Substitutions in a minibinder against bacterial [ribosomal protein bS18]-alanine N-acetyltransferase

Target acetyltransferase sequence: MLTLHPMKEKDLPQVAAIEASIFSQPWSEKGFLDALHQKAAFYLVAAEEEKILGYCGFYQSFDEADITNVAVRESERGRGMARAMLTELLKEGKNRGVAHFTLEVRVSNAPAIHLYEKLGFTSAGIRKNFYDCPKEDAMIMWRHEALD

Starting binder, 93 residues: SDRETVELAAKGVAVAARYARRTRDPEGYAFALRLLGEQEEARDPKERAKEVLREFIEKRPELFRKMVREIEDEELKREFKELLRKEFGIEVD

Folding the sequences together gives this model.
């Protein structure tokens, strides 16, 4: 059974392993630990029992939050996990007073862009040559909370 | 005003966090996130915002310079540079 919970220090070995499987210059467990302890940050993990399947997070400045990359184990992709994590992440941000969420995504990553659009994000511009390996533009996306 | 200084400092530090995350600098990212949290708890927000910027300039001057360059809103960047000149006697290009 899939569960979502706030990231804890005990999750970090598996989080770092997922990070290393995705990025050529991955953060260490120490890097995640230091970020996890910061008041401005919130991180979420998706798990089945004790196995961490993915993670995401944001950092908040007043009523705005930058969502960090959604990471899911390659073997677990296609199960709706990114959508589930992001839905819960947005709920937590709203409870913390976030009114505006932003993120960057490779312009070539159509699946991620479509997911974000379904979650209410819209394109707000391009950051040229934002990514490396390969060099690629980022699409800037924003989601604004309803004022009701 | 107090809100303008606090808001400029917070936005600048948030830009630094984004830059550090993009460039895979976990020490810079944790540093920037710490500064964001400290601003939100301040009893004297304007003076705390100034202290945050002074610590940033002192401890991570290269990240600070990159942050100023990375501010995309040209009016915000100009206001930030004016704050630096007025309150810290610093010119940044």
């Amino acid at each position: 059974m899939l569960t979502l919970h706030p990231m804890k220090e005990k999750d970090l070995p598996q989080v770092a392993a997922i990070e290393a499987s995705i990025f050529s210059q991955p953060w260490s467990e120490k890097g995640f630990l230091d970020a996890l302890h910061q008041k401005a940050a919130f991180y979420l993990v998706a798990a089945e029992e004790e196995k961490i399947l993915g993670y995401c997070g944001f950092y908040q400045s007043f009523d705005e939050a930058d969502i960090t990359n959604v990471a899911v184990r390659e073997s677990e992709r296609g199960r709706g996990m990114a959508r589930a994590m992001l839905t819960e992440l947005l709920k937590e941000g709203k409870n913390r007073g976030v009114a505006h969420f932003t993120l960057e995504v490779r312009v070539s990553n159509a699946p991620a862009i479509h997911l974000y659009e379904k979650l209410g994000f819209t394109s707000a511009g391009i950051r040229k040559n934002f990514y490396d390996c390969p060099k690629e533009d980022a699409m800037i996306m924003w989601r604004h909370e309803a004022l009701d | 005003s107090d809100r303008e200084t606090v808001e400029l400092a917070a936005k600048g530090v948030a830009v630094a966090a984004r830059y550090a995350r993009r460039t895979r600098d976990p020490e810079g990212y944790a540093f920037a996130l710490r500064l964001l949290g400290e601003q939100e708890e301040a009893r004297d927000p304007k003076e705390r915002a100034k202290e945050v910027l002074r610590e940033f300039i002192e401890k991570r001057p290269e990240l600070f310079r990159k942050m100023v360059r990375e501010i995309e809103d040209e009016e915000l960047k100009r206001e930030f540079k004016e704050l630096l000149r007025k309150e810290f006697g610093i010119e940044v290009d």

The site centred on target Y59, a strand residue that met both of the binder's first two helices. Helix 1 ran from target F62 to the acidic target residues D66 and E104, while helix 2 lay across target W27, A35 and A40. Below, target residues are always labelled as such, and all others belong to the binder.

All structures and outcomes here came from computed predictions, with no affinities measured. Each mutant was made from, and compared with, the best design so far, called the working design.

With Y29E/A30H in place, the binder was predicted to bind far more loosely. In helix 2, Y29 had rested against target W27, A35 and Y59 and hydrogen-bonded to target Y43, while A30 had touched target D34. The mutant could not be placed reliably on the target. A carboxylate probably suited those largely nonpolar surroundings poorly, though the bulkier histidine may also have contributed.

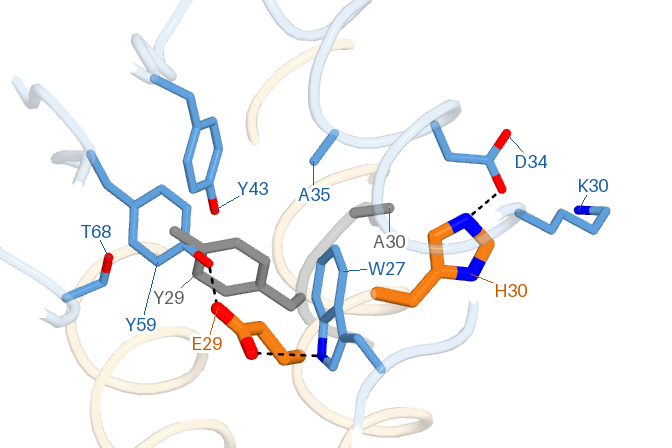
Y29E/A30H, with old side chains in gray, new ones in orange and target residues, including W27, D34, A35, Y43 and Y59, in blue. Throughout, dashed lines are the polar contacts of just the one model drawn; the text goes by what most predictions agree on, which may be fewer bonds.

The E72D mutant's predicted affinity stayed about level with that of the working design. E72, in a loop, had both leaned on target R127 and formed a salt bridge with it. The shorter aspartate kept only the salt bridge, suggesting that the extra packing added little.

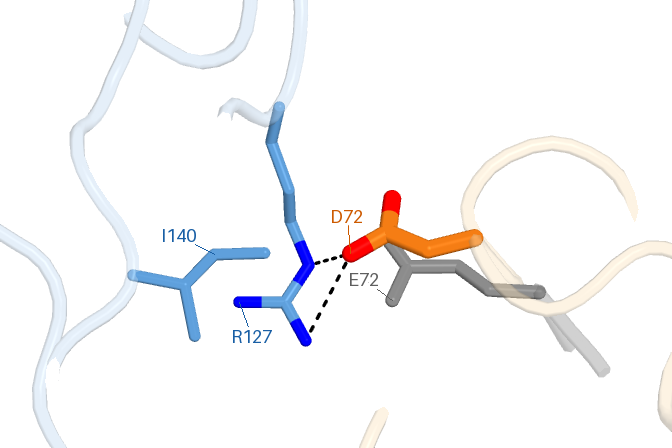
E72D beside target R127 and I140.

In silico, the D25V mutant's affinity declined sharply. D25, in the loop just before helix 2, had only grazed target W27, so direct contacts did not explain why the mutant lacked a dependable binding mode. Aspartate often caps the start of a helix, a role that valine could not have filled.

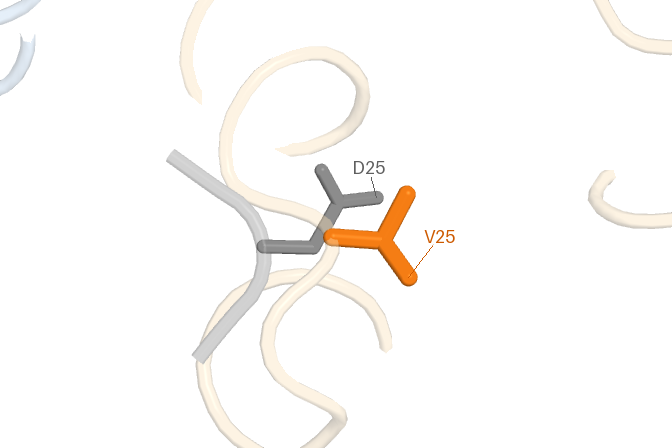
D25V overlaid on the working design's pose, with no target residue near enough to draw.

L33K/L36Q was predicted to be highly detrimental to binding. Both helix 2 leucines had pressed against target Y59, with L33 also reaching target A35 and Q38, and L36 reaching target A40. No convincing complex emerged for the mutant. Burying charged or polar groups on this patch was probably costly, but the two effects could not be separated.

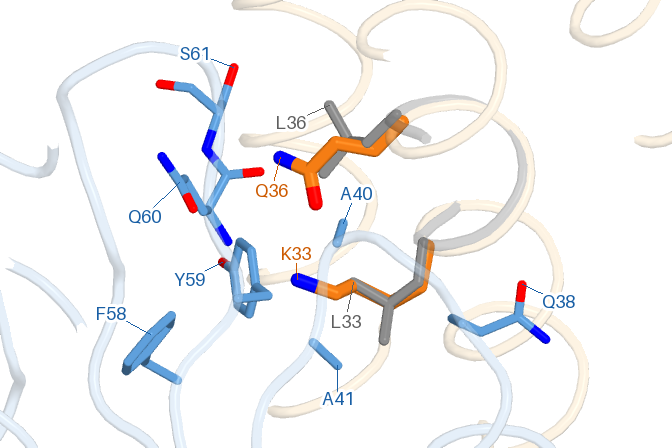
L33K/L36Q overlaid on the working design's pose, near target Q38, A40, Y59 and S61.

Once L33K/L36Q had been set aside, A10S left the modelled interaction essentially preserved. A10, in helix 1, had sat against target F62. Serine instead hydrogen-bonded to target S61 and the backbone of target F62. K11 gained a backbone hydrogen bond to target S61 and a salt bridge with target E64, and L36 also reached target S61. The new polar bonds may only have repaid the cost of displacing water.

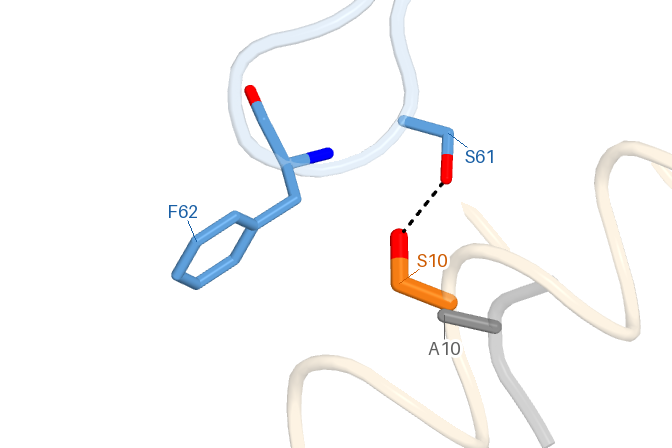
A10S next to target S61 and F62.

With L33M, the binder was expected to hold the target much less firmly. Leucine had fitted against target A35, Q38 and Y59, whereas the methionine mutant had no well-defined position on the target. Since methionine is also hydrophobic, leucine's compact, branched shape seemed to matter.

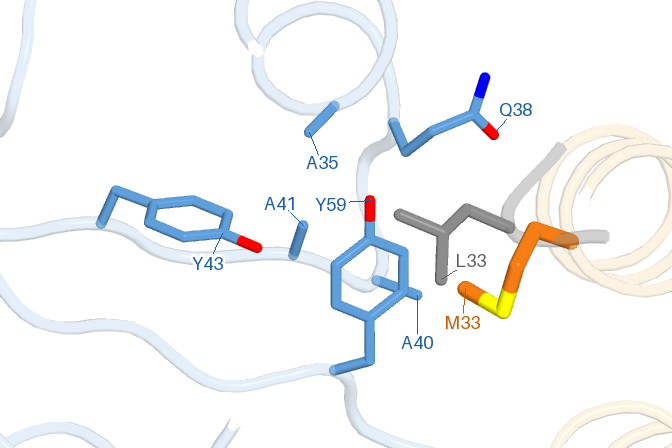
L33M among target A35, Q38, Y43 and Y59.

The A30S/L36N mutant was predicted to bind far more loosely. A30 had contacted target D34, and L36 had covered target A40 and Y59, but the mutant's placement was too uncertain to assign new contacts. Both substitutions added polarity to the binding face of helix 2 and used residues less inclined to form a helix, so either could have been responsible.

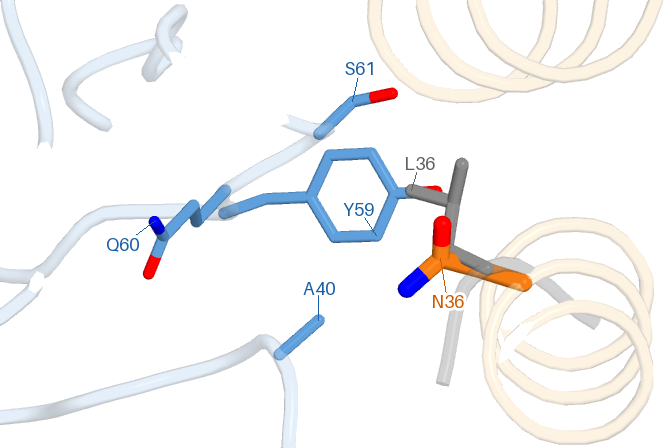
L36N with target A40, Y59, Q60 and S61.

The L33F mutant's computed affinity sank far below that of the working design. Leucine's packing against target A35, Q38 and Y59 gave way to no trustworthy bound arrangement. The rigid ring was probably a poor fit for this space, which agreed with L33M in suggesting that hydrophobicity alone was insufficient.

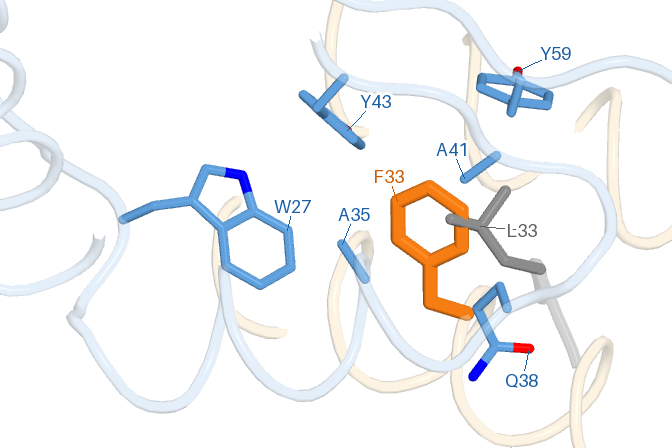
L33F surrounded by target W27, A35, Q38, Y43 and Y59.

In silico, the L36I mutant's affinity was on par with that of the working design. Isoleucine kept leucine's contacts with target A40 and Y59 and added target S61, while Y29 lost its hydrogen bond to target Y43. Position 36 apparently had room for a different branched aliphatic residue. The starting sequence remained the working design.

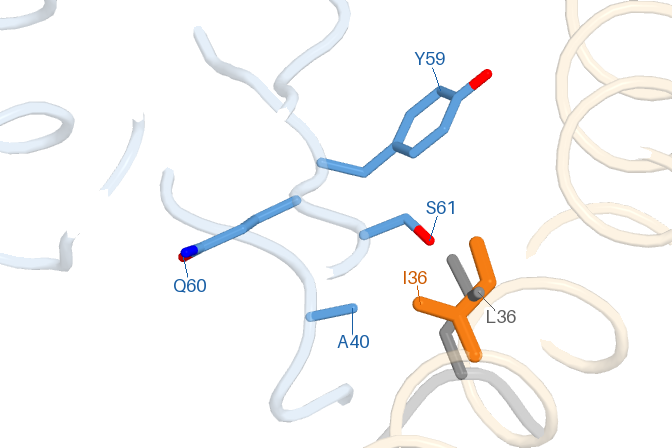
L36I against target A40, Y59, Q60 and S61.

E40R was predicted to be beneficial for binding. In helix 2, E40 had hydrogen-bonded to the backbone of target F62; arginine bonded to the backbone of target K39 instead, despite lying near the like charge of target R96. K11 gained a salt bridge with target E64 and L36 met target S61, while V6 and A10 eased away from target F62. A small resettling of the binder may have helped, although A10S had produced those same gains without benefit. E40R was carried forward.

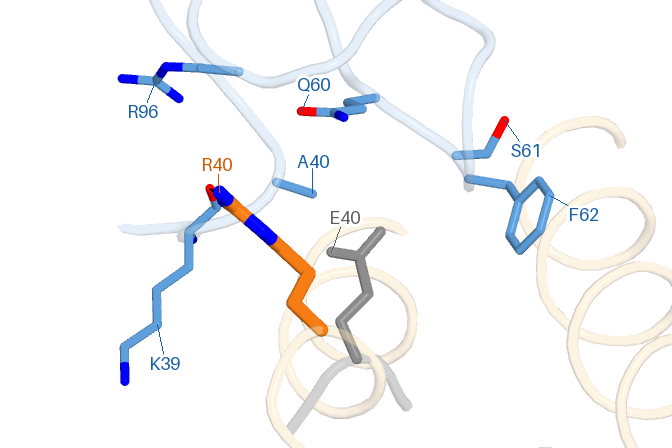
E40R near target K39, Q60, F62 and R96.

Once A10K/Y29E was made, the modelled interaction was severely undermined. A10 had only brushed target S61 and F62, whereas Y29 had packed against target W27, A35 and Y59 and bonded to target Y43. As with Y29E/A30H, no reliable complex was found. This cast suspicion on the shared loss of the ring, though Y29E was not tested alone.

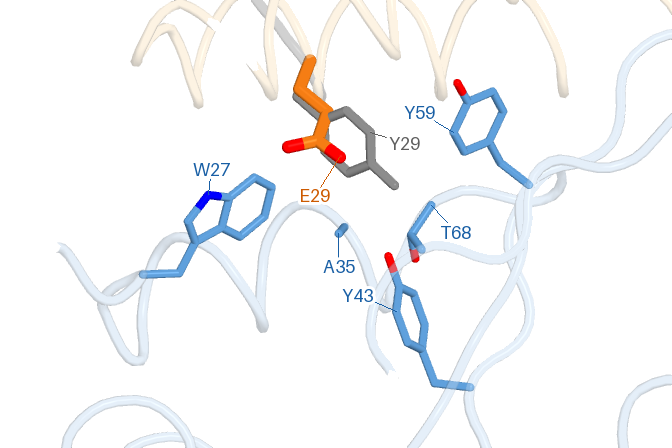
Y29E overlaid on the working design's pose, with target W27, A35, Y43 and Y59.

With P26E/Q39L, the binder was predicted to hold the target much more firmly. P26, at the start of helix 2, had made only glancing contact with target W27 and G31. Glutamate settled against both and against target S28, hydrogen-bonding to that serine's backbone and side chain. Farther along the helix, Q39 had lacked a lasting contact, and leucine merely skimmed target F62.

Elsewhere, V6 regained target F62 and R24 met target W27, while hydrogen bonds from Y29, R34 and R40 to target Y43, Q38 and K39, respectively, disappeared. A carboxylate readily accepts hydrogen bonds from a backbone amide and a hydroxyl, making E26 a plausible contributor, but its effect was not isolated. Both substitutions joined the working design.

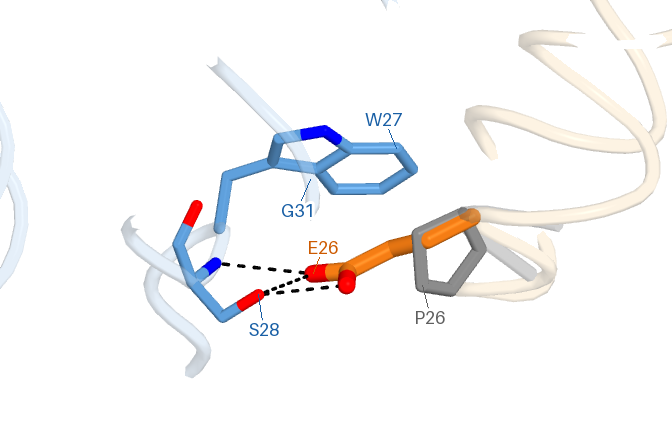
P26E alongside target W27, S28 and G31.

With F56L in place, the binder was predicted to bind more tightly. Neither residue at this helix 3 position made sustained contact with the target, so direct contacts did not explain the gain. A10 did come to rest on target S61, and K11 on target E64, perhaps because altered packing within the binder adjusted helix 1. F56L was kept.

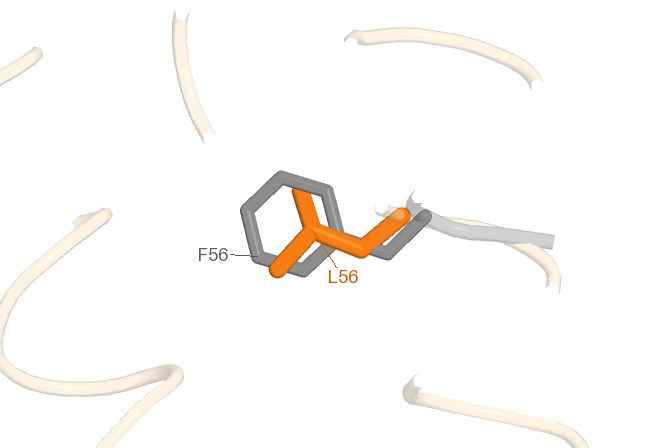
F56L, with no target residue close enough to be shown.

The R24K mutant's computed affinity stayed roughly level with that of the working design. In the loop between helices 1 and 2, lysine reproduced arginine's packing against target Q25 and W27 and its hydrogen bond to the backbone of target Q25. Either long side chain with a donor at its tip seemed adequate, and R24 was retained.

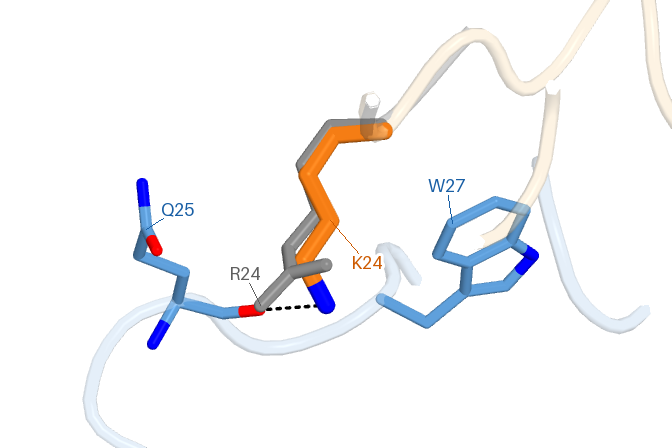
R24K beside target Q25 and W27.

In silico, the R21E mutant's affinity declined. R21, in helix 1, had lain against target W27 and T68 and formed a salt bridge with target E104. Glutamate kept only the contact with target T68, and its charge was presumably unwelcome near target E104. E7, A10 and K11 also lost packing against target F62, S61 and E64, respectively. New polar contacts from R24 to target E19, E26 to the backbone of target G31 and Y29 to target Y43 did not compensate.

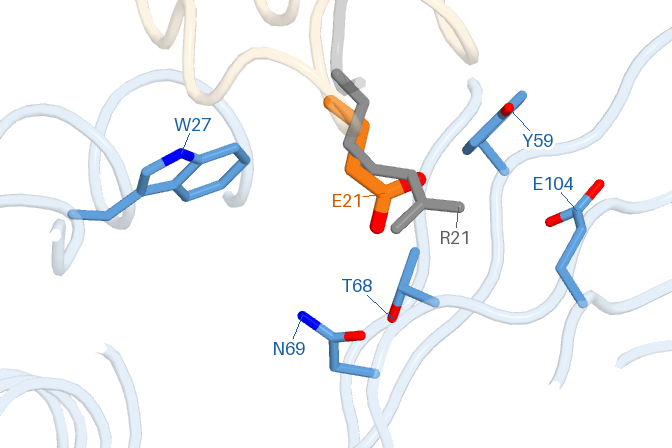
R21E near target W27, T68 and E104.

R24K/Y29F was predicted to be neutral for binding. Lysine again kept arginine's contacts with target Q25 and W27, and phenylalanine matched tyrosine's with target W27, A35 and Y59. E26 gained packing against target S28, while V6 lost target F62, and target Y59 lost its backbone hydrogen bond with A14 and its contact with L36. The hydroxyl of Y29, already unpaired from target Y43 in the working design, appeared dispensable. Neither substitution was kept.

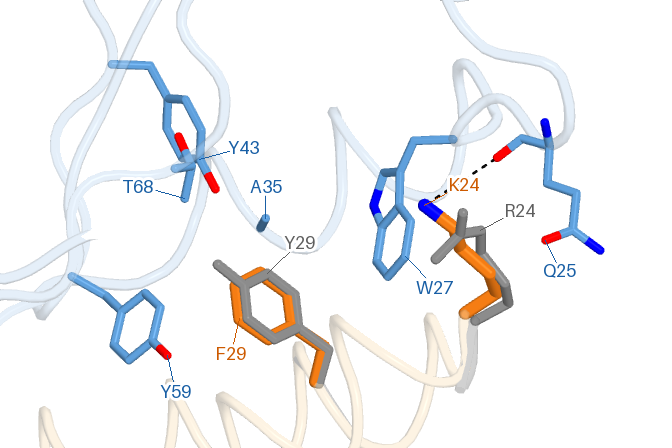
R24K/Y29F with target Q25, W27, A35, Y43 and Y59.

Once R24M/D25I was made, the computed interaction was greatly weakened. Methionine still lay against target Q25 and W27 but lacked arginine's hydrogen bond to the backbone of target Q25. Isoleucine lost the faint touch of D25 on target W27. A10 gained a backbone hydrogen bond to target S61, and K11 stopped packing against target E64. Together with D25V, this suggested that the loop tolerated a branched hydrophobic residue at 25 poorly, though R24M may have shared the blame.

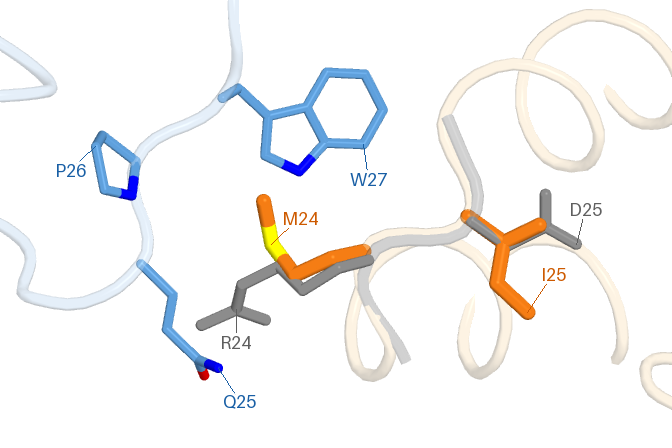
R24M/D25I next to target Q25, P26 and W27.

With E7M/E26P, the binder was expected to hold the target far less firmly. In helix 1, methionine rested on target F62 as E7 had. Proline gave up the hydrogen bonds from E26 to target S28 and the packing against target W27, and scarcely reached target G31. A10 traded packing against target S61 for a backbone hydrogen bond, and K11 lost packing against target E64. Because L39 was still present, the drop strengthened the case for E26, although a cost from E7M could not be excluded.

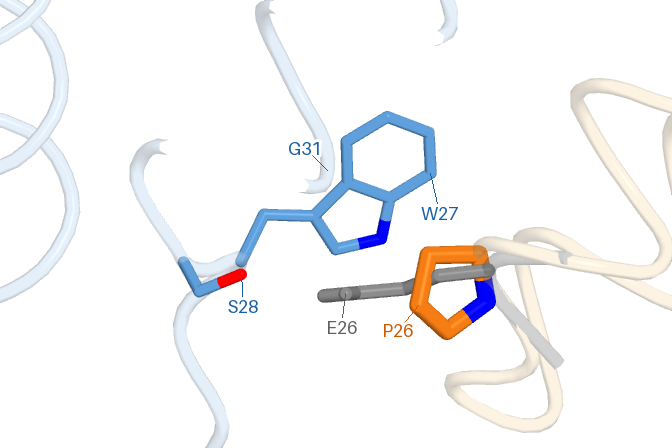
E26P by target W27, S28 and G31.

The best design overall was P26E/Q39L/E40R/F56L. It had a confidently modelled interface and was predicted to bind far better than the starting binder.

Final sequence: SDRETVELAAKGVAVAARYARRTRDEEGYAFALRLLGELREARDPKERAKEVLRELIEKRPELFRKMVREIEDEELKREFKELLRKEFGIEVD

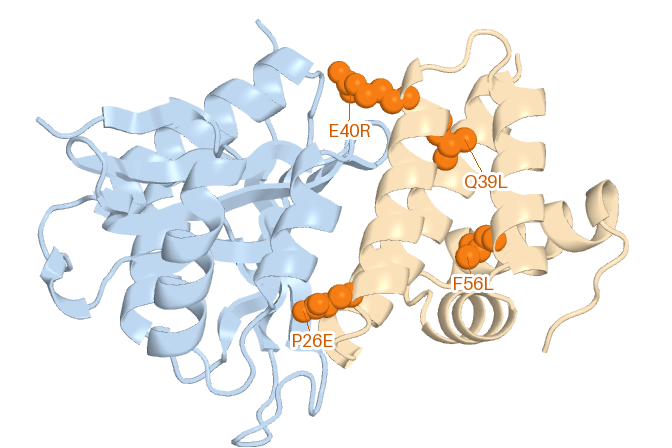
The whole final complex, with the target in pale blue, the binder in pale orange and the side chains that differ from the start as orange spheres.

The predictions favored a nonpolar face on helix 2 over target W27, A35 and Y59: an aromatic ring at 29, leucine specifically at 33, and leucine or isoleucine at 36. Around it they favored arginine at 21 opposite target E104, arginine or lysine at 24 by the backbone of target Q25, and arginine over glutamate at 40, which ended up hydrogen-bonded to target Q60. The largest gain came with glutamate at 26, bonded to target S28, together with leucine at 39, and leucine at 56 helped from outside the interface. Salt bridges from K11 to target E64, R18 to target D66 and E104, and E41 to target K39 were present but untested, while either acidic residue at 72 served for target R127.

The predictions disfavored methionine or phenylalanine at 33, glutamate at 21 and valine in place of D25, even though that aspartate hardly met the target. On the weaker evidence of paired substitutions, they also argued against isoleucine at 25, proline at 26, a charge at 29 or 33, and a polar amide at 36.